Substitutions in a minibinder against ClpS

The binder covers a mostly helical face of ClpS, the ATP-dependent Clp protease adapter protein, here from Planctomycetota. Aromatic and aliphatic side chains form the middle of this surface, with polar and charged groups around the rim. The structures and binding changes described here are all computed, and none is measured in the lab.

Target sequence: MRRIRLPEQDSTTSVVVTTTRRPGRKQQGKSTRKRQPRYHVILWNDDHHTYQYVIQMMRNLFGHSVEQGFQIATVVDTRGRAICLTTTREHAELKRDQIHAFGRDPLMQDCQGSMSATIEPEPAAD

Starting binder, 64 residues: QEDLFYLFREAQYFSKEMKKKGKSEEERIYFRDEFLKVIKANNEEEREESYEELKKKIEELLKQ

Modelled complex:
């Protein structure tokens, strides 16, 4: 009697690998959510930490090379902030907390504690 | 890494000096990239020579 109309299937978290998607294709961007954005871990400048401290922190917490650590230190210094890593939200939260726990710089007499970090969502991309 | 400590210290020192002298962000980025090349040198002799050349250029920039 009453016909049960199946709702249009709501795509819940597709597991299909999309690496073959054509660039610039605006098709079915209708994934209804399930997908979590990635997060940047942001390191903020504070003028109380040496480049050596930043480089060592980048190596220990993120596995960055000396060169990558130097680049991050100088970007923090010149631009006020730098991205250390882009990852899942929960992993980014852990890394932010690890930065906040890394401690003071013993090479800086006026340093009172760790550097500051935040996380922010990666901008949307196709 | 102990071998490179002086470069990290000098790079930070010069970054502070350039800021005090009002050098542009582009100038400071240029010299940051030059320091990275010094850090990547193939051996310590090359690195020391590259650093001394770089230091002279920075000091010229700072002489205002």
């Amino acid at each position: 009697m009453r016909r049960i109309r199946l709702p249009e299937q709501d795509s819940t978290t597709s597991v299909v690998v999309t690496t073959t998607r054509r660039p610039g294709r605006k098709q079915q961007g209708k994934s209804t959510r399930k997908r979590q954005p990635r997060y940047h871990v942001i390191l903020w400048n504070d003028d109380h930490h040496t480049y050596q401290y930043v480089i060592q922190m980048m190596r220990n917490l993120f596995g960055h090379s000396v060169e990558q650590g130097f680049q991050i230190a100088t970007v923090v210094d010149t631009r006020g902030r730098a991205i250390c890593l882009t990852t899942t939200r929960e992993h980014a939260e852990l890394k932010r907390d690890q930065i906040h726990a890394f401690g003071r710089d013993p090479l800086m007499q006026d340093c009172q504690g760790s550097m500051s970090a935040t996380i922010e969502p990666e901008p949307a991309a196709d | 890494q102990e071998d490179l400590f002086y470069l990290f210290r000098e790079a930070q020192y010069f970054s502070k000096e350039m800021k005090k002298k009002g050098k542009s962000e582009e100038e400071r980025i240029y010299f940051r990239d030059e320091f990275l090349k010094v850090i990547k040198a193939n051996n310590e002799e090359e690195r020391e020579e590259s650093y001394e050349e770089l230091k002279k250029k920075i000091e010229e920039l700072l002489k205002q």

The binder presents two helices to the target. Its first carries Phe5, Phe8, Ala11, Gln12, Ser15 and Lys19, and its second carries Arg32, Phe35, Leu36, Ile39 and Lys40. Every substitution below is in the binder, and each trial is compared with the reference, the best design up to that point.

Trial 1 combines Gln12Trp, Ser15Val and Phe35Val. Gln12 hydrogen-bonds to the target's backbone at His49 and Tyr51, Ser15 bonds to target Asp77, and Phe35 lies against target Phe70. In silico, this looks like a major downgrade. The model cannot place the binder with confidence, perhaps because polar anchors and aromatic packing are disturbed together.

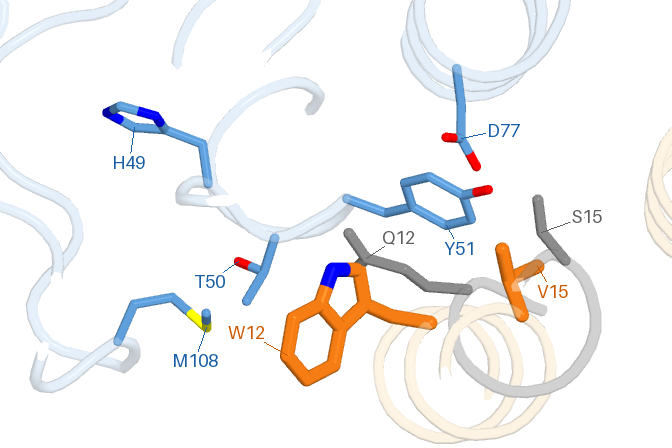
Gln12Trp and Ser15Val near His49, Tyr51 and Asp77, with old side chains gray, new ones orange and target residues blue. Each close-up shows one of several predicted models, with close polar atoms joined by dashes; the description keeps to bonds found in a majority of the models.

Trial 2 makes Phe5Tyr, Ala11Lys and Ile29Gln. Phe5 rests on the target's Gln52 and Leu107, Ala11 on its Tyr51 and Phe70, and Ile29 only grazes its Thr78 and Arg79. The model says the interface weakens greatly. No reliable pose emerges. A long, charged lysine against aromatic rings is a plausible culprit, though it is not tested alone.

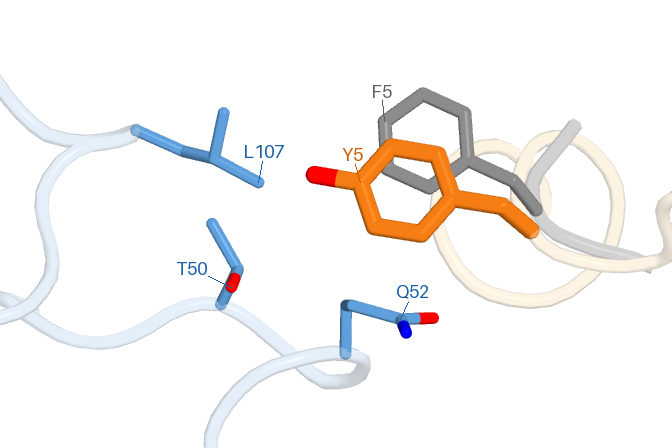
Phe5Tyr, overlaid on the reference pose, near target Gln52 and Leu107.

In trial 3, Gln12Asn shortens the side chain that reaches the target's backbone, and Lys40Leu replaces a lysine lying on target Glu67. Frankly, the prediction is a long step backward, with no dependable placement. Asparagine may hold its amide in the wrong position, and leucine offers a carboxylate no complementary charge.

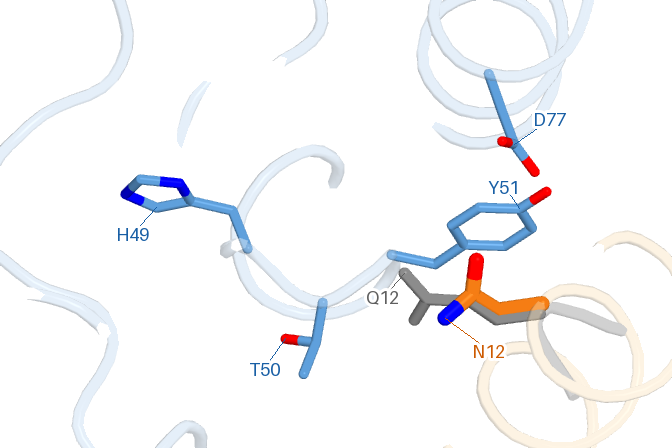
Gln12Asn, overlaid on the reference pose, near target His49, Thr50 and Tyr51.

Trial 4 pairs Ala11Thr, beside the target's Tyr51 and Phe70, with Ile29Glu, at the fringe near its Arg79. This form is predicted to grip more tightly, and it becomes the reference. Thr11 keeps the aromatic contacts, Glu29 forms a salt bridge with Arg79, and binder Arg32 gains a hydrogen bond to target Thr78, although Leu36 leaves target Glu67. The new charge pair is an attractive explanation, but threonine may contribute too.

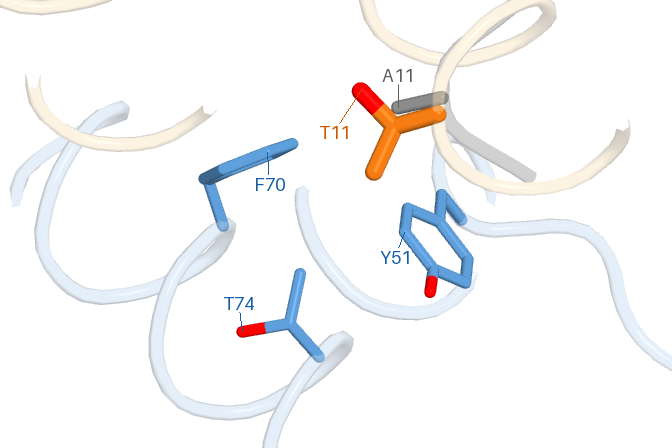
Ala11Thr beside target Tyr51, Phe70 and Thr74.

Trial 5 brings Phe5Thr, Gln12Phe and Lys40Asn, changing the binder's contacts with Leu107, the His49 and Tyr51 backbone, and Glu67, respectively. Predicted binding heads sharply downward, and the pose is uncertain. A phenyl ring cannot replace glutamine's hydrogen bonds, while threonine probably covers less surface than Phe5 does.

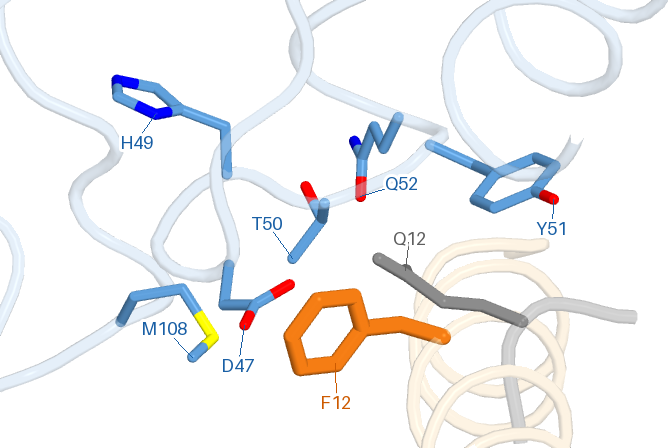
Gln12Phe near target His49, Thr50 and Tyr51.

Trial 6 makes Lys19Ser, Arg28Thr and Ile39Val. Lys19 forms a salt bridge and a backbone hydrogen bond with target Asp77, Arg28 brushes target Thr78, and Ile39 touches target Phe70. Checked computationally, the set is a severe downgrade, with no convincing pose. All three side chains get shorter, so lost reach may be the problem.

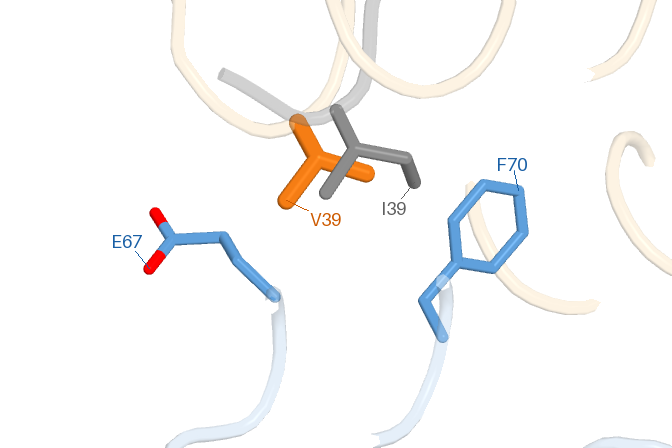
Ile39Val, overlaid on the reference pose, near target Glu67 and Phe70.

Trial 7 combines Leu4Ile, Gln12Ser and Arg32Leu. Leu4 skims target Val66, Gln12 bonds to the target's backbone, and Arg32 lies on target Thr74 and Thr78, close to the like charge of Arg79. The model leaves the interface about as strong as before, and the reference stands. Ile4 makes no lasting contact, Ser12 still bonds to the Tyr51 backbone, and Leu32 stays on Thr74. Relief of charge repulsion and a new salt bridge from Lys40 to target Glu67 may offset the lost hydrogen bonds.

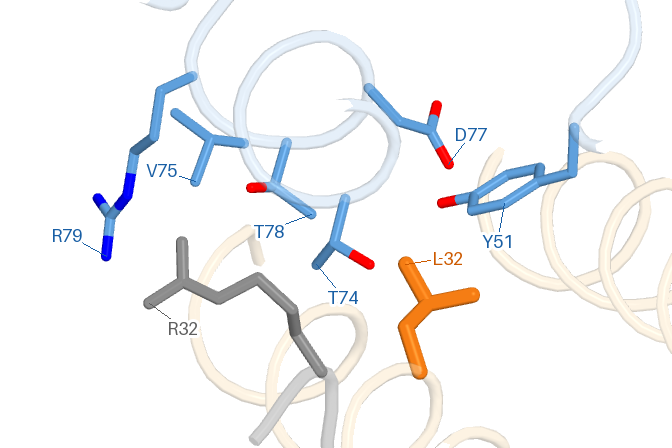
Arg32Leu near target Thr74, Thr78 and Arg79.

Trial 8 introduces Thr11Phe and Leu36Tyr. Both old residues touch target Phe70, with Thr11 also on Tyr51 and Leu36 on Gln71. The mutant looks like a big step backward in the prediction. Both rings find contacts, and Tyr36 even hydrogen-bonds to Gln71, but Gln12 loses its bond to target His49 and Ser15 its bond to Asp77. The added bulk probably nudges the first helix away from its polar partners.

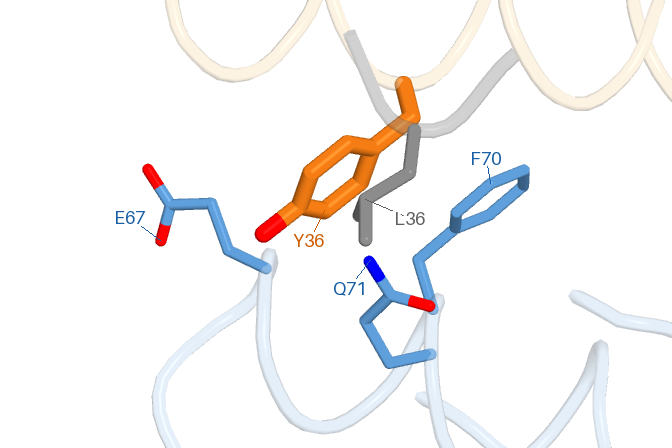
Leu36Tyr near target Glu67, Phe70 and Gln71.

Trial 9 makes Lys21Ala, Asp33Gln and Lys37Asn, at positions with no persistent target contact. The modelled grip is tighter, and this becomes the reference, with Thr11 and Glu29 retained. The new residues do not engage the target either. Binder Arg28 now bonds to the backbone of target Thr78, and Arg32 moves its hydrogen bond from Thr78 to Thr74. Any effect is presumably indirect, and the contacts do not reveal which substitution matters.

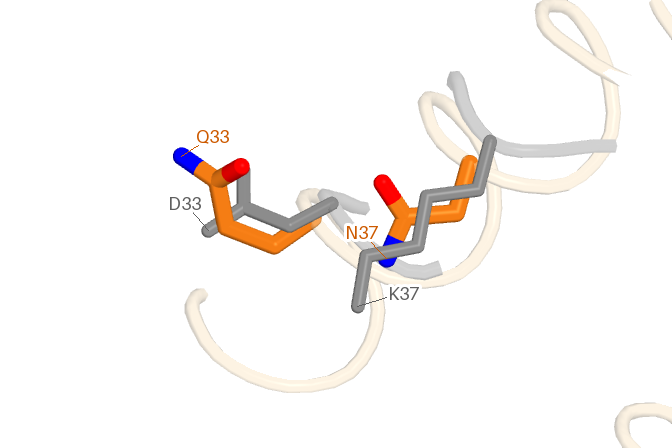
Asp33Gln and Lys37Asn, with no target residue close enough to draw.

Trial 10 tries Phe5Ile and Thr11Ile, where the old residues touch the target's Gln52 and Leu107, and its Tyr51 and Phe70, respectively. The computed direction is steeply downward. Ile5 loses Leu107, Ile11 loses Tyr51, and Lys19 gives up its polar bonds to Asp77. Binder Lys16 gains salt bridges to target Asp47 and Asp77, apparently too little to make up for the poorer fit.

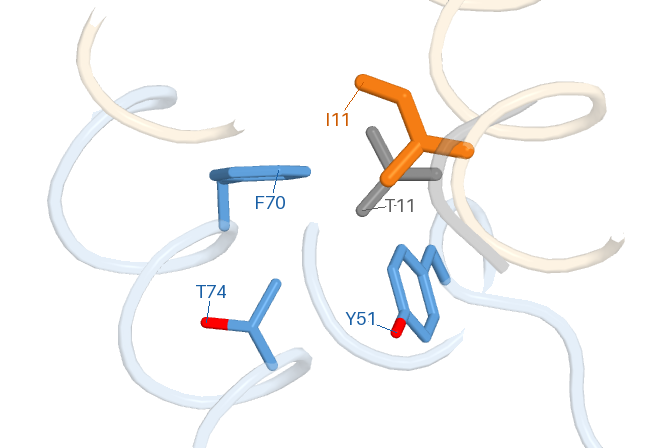
Thr11Ile near target Tyr51, Phe70 and Thr74.

Trial 11 makes Phe8Met, Arg28Tyr and Arg32Ala. Phe8 nestles among the target's Gln52, Ile55, Val66 and Phe70, while the arginines bond to its Thr78 and Thr74. In silico, it is a large downgrade. Met8 misses Val66 and Phe70, and Ala32 keeps only Thr74, although Tyr28 hydrogen-bonds to Tyr51 and Asp77. New polar bonds seem a poor exchange for the lost packing.

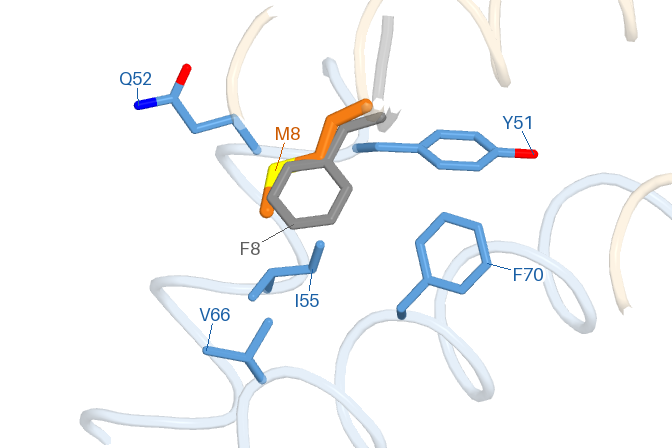
Phe8Met among target Gln52, Ile55, Val66 and Phe70.

Trial 12 pairs Ser15Thr, at the hydrogen bond to target Asp77, with Glu26Asp, away from the interface. The model says the interface holds at roughly the same strength, so neither is kept. Thr15 touches Asp77 without the hydrogen bond, and Lys16 picks up salt bridges to Asp47 and Asp77. That serine bond appears dispensable, at least with this compensation.

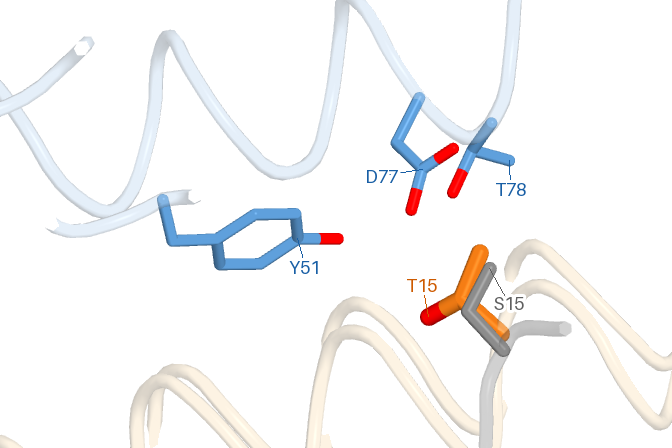
Ser15Thr near target Tyr51, Asp77 and Thr78.

Trial 13 combines Gln12Lys, Ser15Leu and Leu36Ser, replacing partners of the target's His49 and Tyr51 backbone, its Asp77, and its Phe70 and Gln71. Honestly, the prediction looks much worse, with no trustworthy pose. Leucine puts a hydrocarbon beside a carboxylate while serine strips one from an aromatic patch, and either could compound the loss of glutamine.

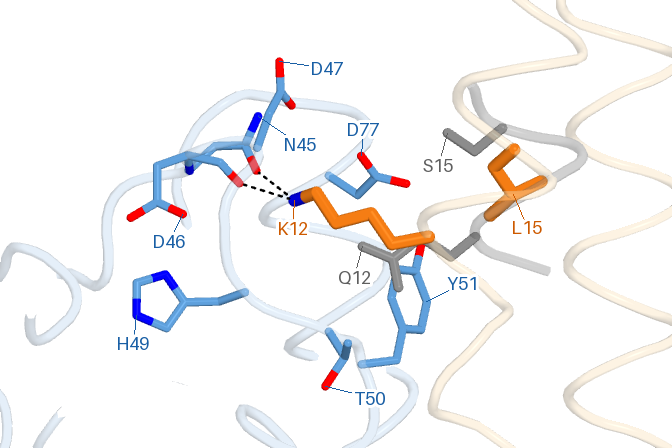
Gln12Lys and Ser15Leu near target His49, Tyr51 and Asp77.

Trial 14 makes Phe5Asn and Gln12Val, again altering the contacts with target Leu107 and the His49 and Tyr51 backbone. This form is expected to hold far less tightly, and it cannot be placed reliably. The chemistry seems mismatched at both sites, with an amide facing leucine and a hydrocarbon facing polar backbone groups.

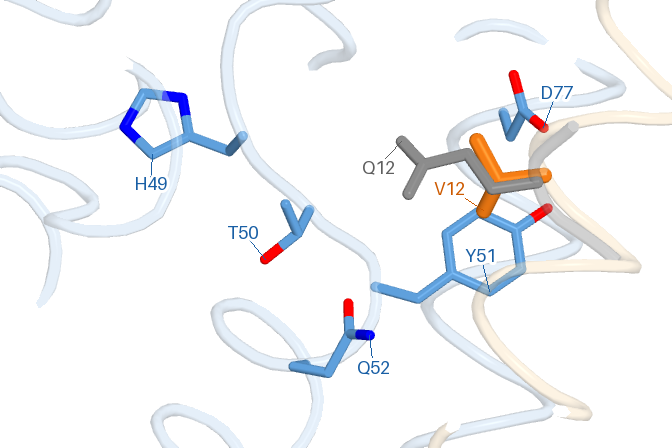
Gln12Val, overlaid on the reference pose, near target His49, Thr50 and Tyr51.

Trial 15 brings Phe5Ile, Thr11Ala and Arg28Ile. Phe5 touches the target's Gln52 and Leu107, Thr11 its Tyr51 and Phe70, and Arg28 its Thr78 backbone. Predicted binding falls a long way. The pose shifts, Ile5 again misses Leu107, Ile28 touches Thr78 without bonding, and Glu29 loses its salt bridge to Arg79. Alanine keeps its contacts and serves in the starting design, so the other substitutions are the likelier causes.

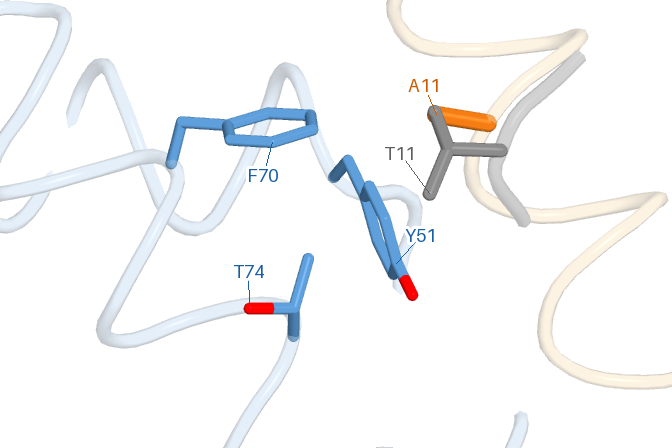
Thr11Ala near target Tyr51, Phe70 and Thr74.

Trial 16 makes Phe35Tyr and Ile39Lys, replacing residues that both lie against target Phe70. The computational check shows a heavy downgrade and no credible pose. A hydroxyl and a charge are probably costly to bury around that ring.

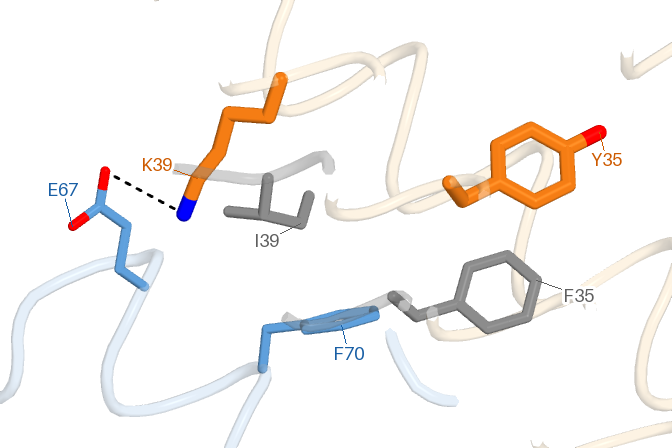
Phe35Tyr and Ile39Lys near target Glu67 and Phe70.

Trial 17 combines Lys19Tyr, Leu36Met and Ile39Val. Lys19 pairs with target Asp77, and the other two rest on target Phe70, with Leu36 also reaching Gln71. The model says the interface is much weaker. Met36 and Val39 keep their partners, whereas Tyr19 has no stable contact. Losing the lysine's charge pair is the clearest suspect, as it may be in trial 6, but both trials also carry Ile39Val.

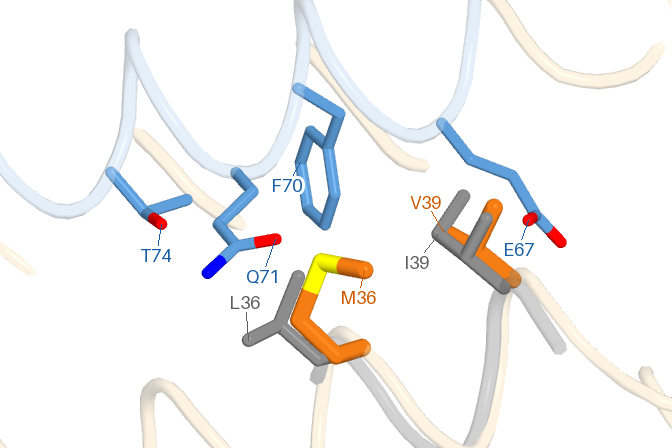
Leu36Met and Ile39Val near target Glu67, Phe70 and Gln71.

The best design overall comes from trial 9 and carries Ala11Thr, Lys21Ala, Ile29Glu, Asp33Gln and Lys37Asn. Its interface is confidently modelled, and it is predicted to bind better than the start.

Final binder: QEDLFYLFRETQYFSKEMKKAGKSEEEREYFRQEFLNVIKANNEEEREESYEELKKKIEELLKQ

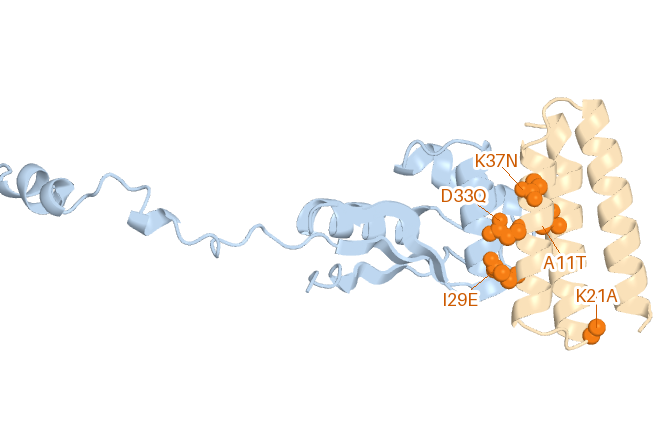
The final complex, with the target pale blue, the binder pale orange and the side chains that differ from the start as orange spheres.

The predictions favor a close-fitting hydrophobic center, although substitutions always come in groups, so individual preferences remain inferences. The target's Phe70 is the hub, best covered by binder Phe8, Phe35, Leu36 and Ile39, while binder Phe5 reaches target Leu107. Position 11 suits a small residue, threonine or alanine, against Tyr51 and Phe70. Position 12 favors a side chain able to hydrogen-bond to the target's Tyr51 backbone: glutamine does so and serine is tolerated, but asparagine appears not to serve.

At the rim, the predictions favor complementary charges, with binder Lys19 at target Asp77, Glu29 at Arg79 and Lys40 at Glu67, along with Arg28 bonding to the Thr78 backbone. Position 15 accepts serine or threonine, and position 32 arginine or leucine. They argue against large side chains at 11, hydrophobic ones at 12, removing the charge at 19, and shrinking or adding polarity to the residues around Phe70 and Leu107.